Interviewer: A tryptophan stands among the leucines on one helix of our target, a Streptomyces protein annotated as a WXG100 family type VII secretion target.

The target sequence: MGSYNFDAAQILSQQLTQLEWKLKWLAGVRAQQRRALLGDETSDNWSGPKRHAFEQEFQRGQMALEQLAASAQQTKREVDKATAQARLQG

The starting 68-residue minibinder: QNANAEKDLKRLIKAFGDFFEIWAAEEDDGDDDDFDKWWIGEIIEIFMTILKTFAKVINGEDKEKKKE

The predicted pose of the binder on its target:
Amino acid sequence: MGSYNFDAAQILSQQLTQLEWKLKWLAGVRAQQRRALLGDETSDNWSGPKRHAFEQEFQRGQMALEQLAASAQQTKREVDKATAQARLQG
Amino acid sequence: QNANAEKDLKRLIKAFGDFFEIWAAEEDDGDDDDFDKWWIGEIIEIFMTILKTFAKVINGEDKEKKKE
């Protein structure tokens, strides 16, 4: 079968880094904008069970963004490892 | 080596699917997440590009790219 595609692997590694950075940046922007809308902890916009549920849903979104970013980072590590192994064999 | 890349791709696809499912559930009542929607489109585009590049790695060094 064909040899390892070093050009594609290099591009893929860069793209996975961009995905990770974009996701982490988005999580930060989302948290900042959410705080601006709700105010800080001293704000009394609303409270009680509805606020609690809303904050839980927000945190689920933050976790999803961070989990995908971590997955992109792990995938990048595996791609870079495969590239290094291919260079040693090739 | 290509088998390892295929496993990595499947893991990434699963993680993206899990992310998208959670994200879709978060916005189902038309709340204030509207200003986040344009960033989702950019993430989807980056992910689609990653899938295309990943396919090249899985197929190996092949000068031909299928027209799809």

How is each candidate judged?

Designer: Against the parent, the best binder so far. Structures and outcomes alike come from computation, not from an assay.

Interviewer: On the binder's second helix, I43 touches target L23, and F54 touches target L12 and T75. True or false: I43L/F54W would favor binding.

Designer: False; it is predicted to disfavor binding. L43 keeps its contact, but W54 loses target T75. Tryptophan may be too bulky here, though either mutation could be responsible.

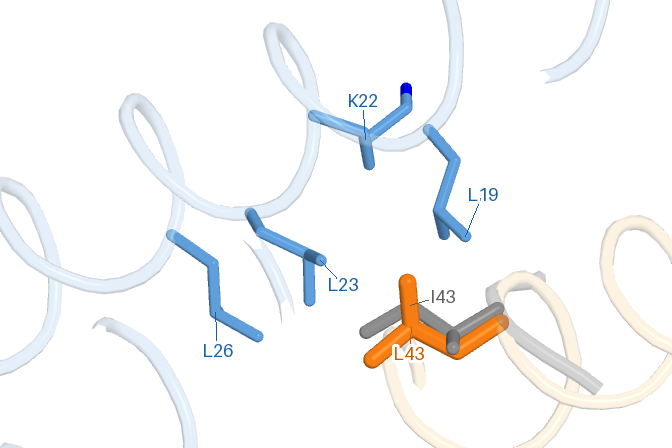
I43L beside target L19, K22, L23 and L26, with the old side chain gray, the new orange and target residues blue. Here and below, any dashes link polar atoms that lie close in one sampled model; the text goes by what most predictions agree on, which may be fewer bonds.

Interviewer: First-helix F16 rests on target L68, while loop residue D62 has no steady partner. What is the impact of F16V/D62N?

Designer: Predicted binding strength decreases. V16 still reaches target L68 and N62 stays free, but packing elsewhere on target A64 and T75 goes. Valine may fill the space less well.

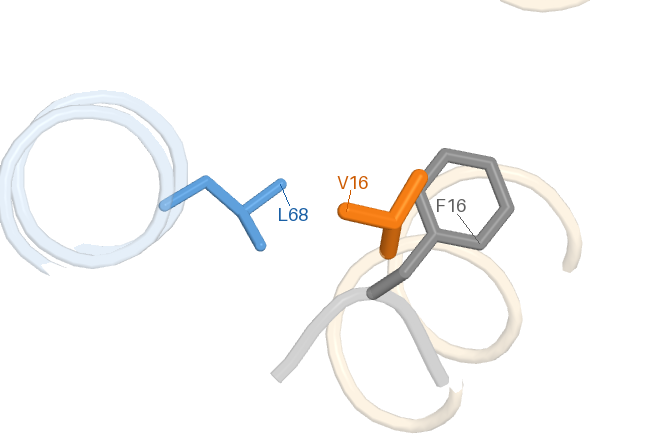
F16V beside target L68.

Interviewer: Binder Q1 is free, and loop residue E61 hydrogen-bonds to target S3, backbone to backbone. Tell me if Q1S/E61L compromises binding.

Designer: No, predicted binding is intact, but a tie leaves the parent in place. S1 is free and L61 grazes target Y4. Binder E64 now meets target S3, perhaps compensating.

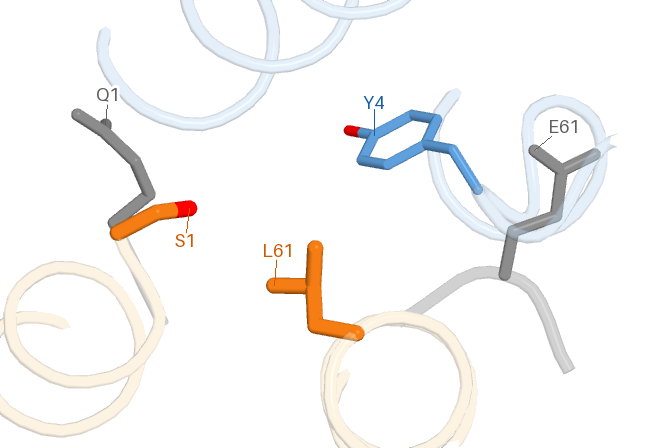
Q1S/E61L with target Y4, the old binder overlaid on the new pose.

Interviewer: Loop residue D32 brushes target R34, and second-helix V57 sits against target A8 and A9. True or false: D32E/V57E would help.

Designer: False; predicted binding is far weaker. The binder cannot be placed reliably, so its new contacts are unknown. Burying a charge against those alanines is a plausible cause.

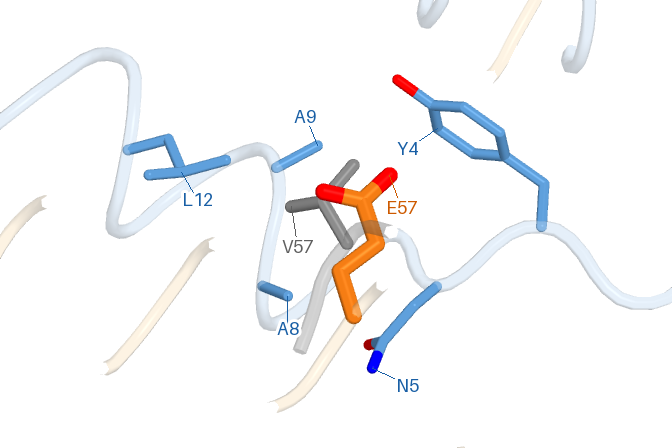
V57E with target Y4, N5, A8, A9 and L12.

Interviewer: First-helix D8 lies against target E78, also negative, and second-helix W39 covers target W25 and L26. Identify the impact of D8A/W39Q.

Designer: Predicted binding strength increases, and this becomes the parent. Binder A8 touches target E78 and T75, with a backbone hydrogen bond to the latter. Q39 keeps the old packing and hydrogen-bonds to target K22. Both the relieved repulsion and the new bonds may contribute.

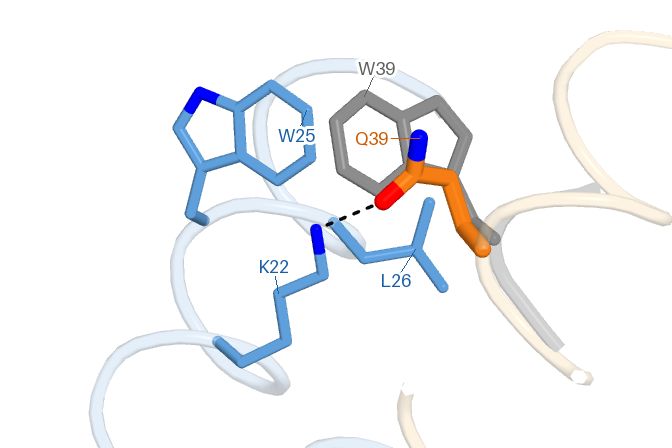
W39Q beside target K22, W25 and L26.

Interviewer: Binder A8 now sits on target T75 and E78, and binder F54 on target L12 and V79. Does A8W/F54N compromise binding?

Designer: Yes, modelled binding is compromised. W8 extends to target V79 and A82, while N54 retains only target L12. Asparagine may suit this greasy patch poorly, or tryptophan may crowd its neighbors.

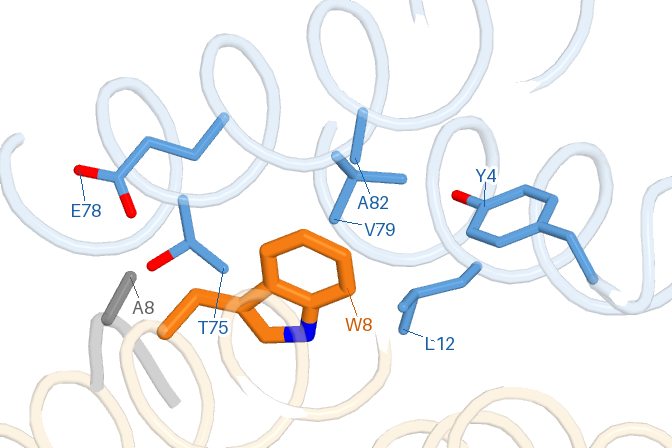
A8W with target Y4, L12, T75, E78, V79 and A82.

Interviewer: First-helix F19 contacts target L65 and L68, and second-helix F35 contacts target W25 and V29. True or false: F19P/F35L would favor binding.

Designer: False; it is predicted to disfavor binding strongly. P19 meets target A64 and L68, and L35 only skims target Q33. Proline probably distorts the helix, and both aromatic rings are gone.

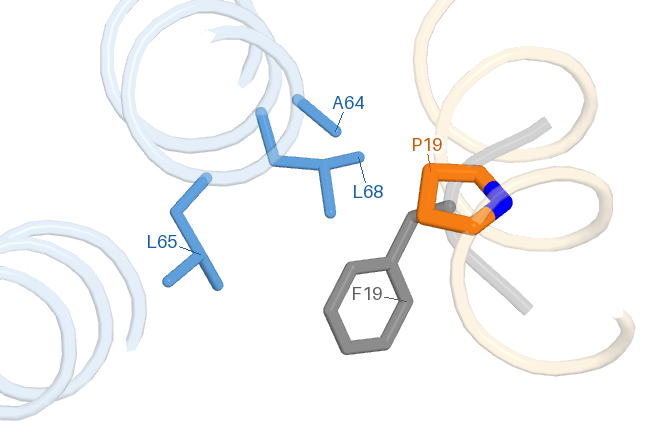
F19P beside target A64, L65 and L68.

Interviewer: Second-helix E42 forms a salt bridge with target K22, and E61 bonds to the backbone of target S3. What does E42R/E61A do?

Designer: Computed binding strength is essentially unaffected. R42 hardly reaches target K22 and A61 lets go, so both interactions seem dispensable.

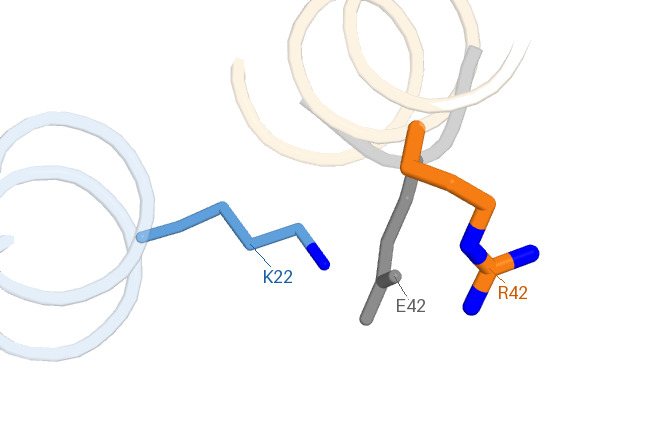
E42R beside target K22.

Interviewer: Second-helix T53 touches target A8, I11 and L12 and hydrogen-bonds to Q15. Binder F54 touches target L12 and V79. Tell me if T53K/F54M hurts.

Designer: No, predicted binding holds. K53 keeps only target I11 and L12, while M54 keeps both partners. Their long side chains probably preserve enough nonpolar contact.

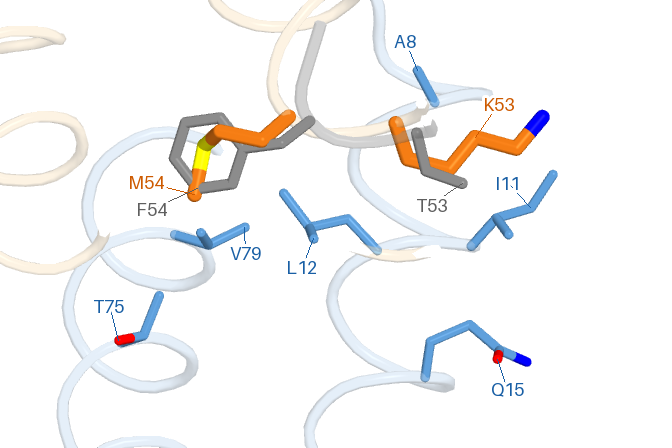
T53K/F54M with target A8, I11, L12, Q15, T75 and V79.

Interviewer: A turn before that same F54, I50 lies against target L12, Q15, L16 and L19. True or false: I50V/F54Y would help.

Designer: False; expected binding is about the same. V50 loses target L19 and Y54 loses target V79, but gains elsewhere, including binder T49 on target Q15, may offset that.

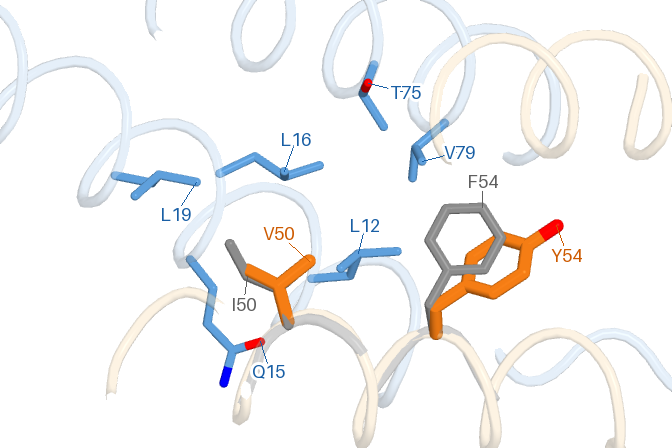
I50V/F54Y with target L12, Q15, L16, L19, T75 and V79.

Interviewer: First-helix A25 makes no lasting target contact. Identify the impact of A25D.

Designer: Predicted strength hardly changes. D25 also stays clear of the target, which probably explains the tolerance.

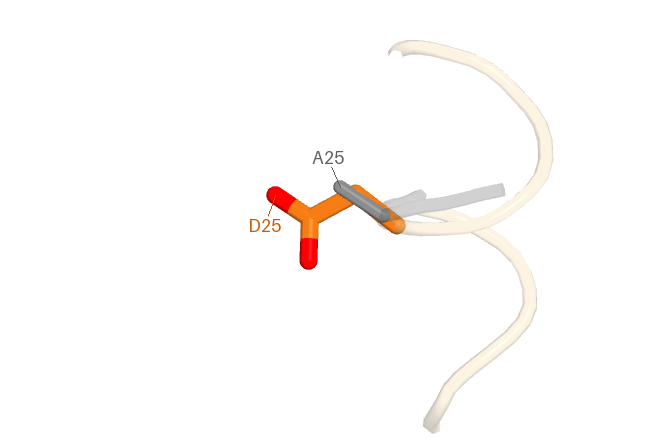
A25D, with no target residue near enough to draw.

Interviewer: E42 pairs with target K22, and K56, further along its helix, leans on target A8. Does E42Q/K56R compromise binding?

Designer: No, modelled binding stays level. Q42 hydrogen-bonds to target K22 and R56 still meets target A8, so both appear adequate substitutes.

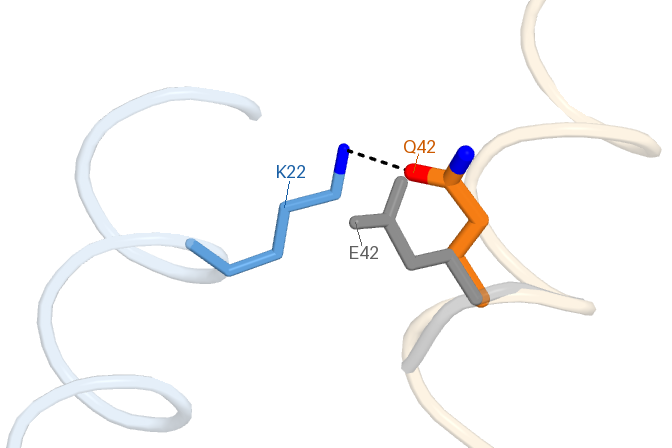
E42Q beside target K22.

Interviewer: First-helix W23 touches target R30, G61 and L65, and loop residue E26 grazes target E57. True or false: W23Q/E26R would favor binding.

Designer: False; predicted binding is about unchanged. Yet Q23 loses those contacts, and R26 sits near the like charge of target R30. The contacts don't explain this tolerance.

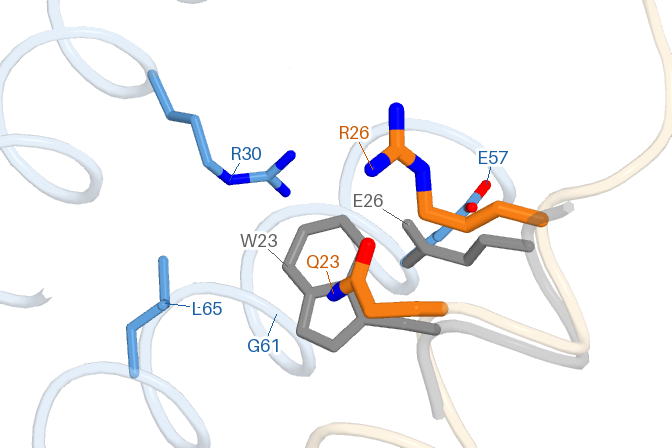
W23Q/E26R with target R30, E57, G61 and L65.

Interviewer: D31, in the loop between the helices, has no steady partner, while second-helix D36 forms a salt bridge with target R30. What is the impact of D31L/D36Q?

Designer: Predicted binding strength increases, giving a new parent. L31 nestles among target R30, Q33, R34, W46 and F58. Q36 hydrogen-bonds to target R30, and binder D29 takes over the salt bridge. Burying leucine against aromatic rings plausibly helps, though neither mutation appears alone.

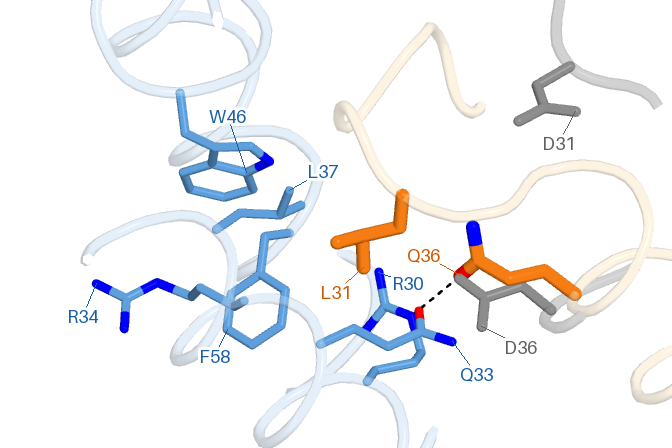
D31L/D36Q with target R30, Q33, R34, L37, W46 and F58, the old binder overlaid on the new pose.

Interviewer: Second-helix T49 just brushes target Q15, and E64 in the tail is free. Tell me if T49K/E64A compromises binding.

Designer: No, computed binding is much the same. K49 still only brushes target Q15 and A64 stays free, so both positions look peripheral.

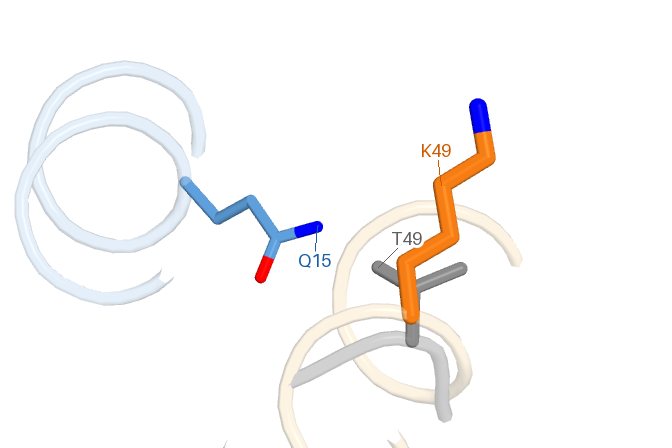
T49K beside target Q15.

Interviewer: First-helix A15 lightly touches target L68 and S71, and D62 remains unengaged. True or false: A15K/D62N would help.

Designer: False; binding is predicted to stay level. K15 rests on target S71 and N62 is free, while binder E27 leaves target E57, perhaps an even trade.

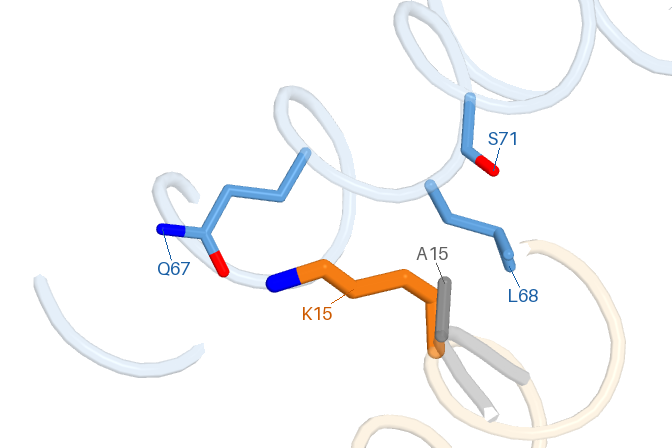
A15K beside target Q67, L68 and S71.

Interviewer: First-helix I22 contacts target R60 and A64. Identify the impact of I22V.

Designer: Predicted binding strength increases, and the mutation is kept. V22 retains only target A64, while binder L12 regains a backbone hydrogen bond to target S71. The smaller side chain may let the helix settle better.

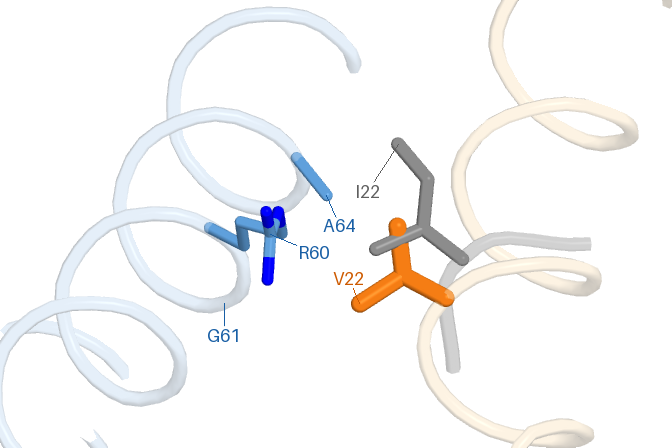
I22V beside target R60, G61 and A64.

Interviewer: Which candidate is best overall?

Designer: The one carrying D8A/I22V/D31L/D36Q/W39Q. It is predicted to bind far better than the start, with a confidently modelled interface.

Its sequence: QNANAEKALKRLIKAFGDFFEVWAAEEDDGLDDDFQKWQIGEIIEIFMTILKTFAKVINGEDKEKKKE

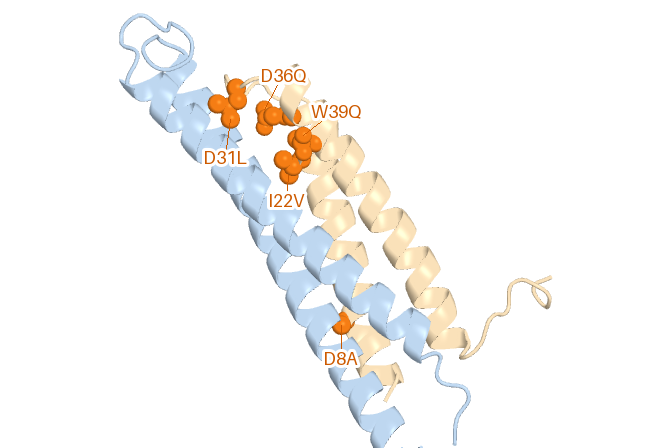
The final complex, with the target pale blue, the binder pale orange and side chains changed from the start as orange spheres.

Interviewer: What does this target want from a binder?

Designer: The predictions favor two helices with hydrophobic faces. Binder F16 and F19 gather around target L68, while binder I43, I46, I50, F54 and V57 follow the target helix from L23 back to A8. Binder F35 covers target W25.

Around that core, they favor valine at binder position 22, a small neutral residue at 8 together with glutamine at 39, and leucine at 31, facing target W46 and F58, together with glutamine at 36. Position 54 accepts methionine or tyrosine, and the salt bridge at 42 looks optional.

They disfavor candidates with proline at 19 or a negative charge at 57 most strongly, then those with valine at 16, tryptophan at 8, or tryptophan or asparagine at 54. Each warning comes from paired mutations, so the individual blame remains an inference.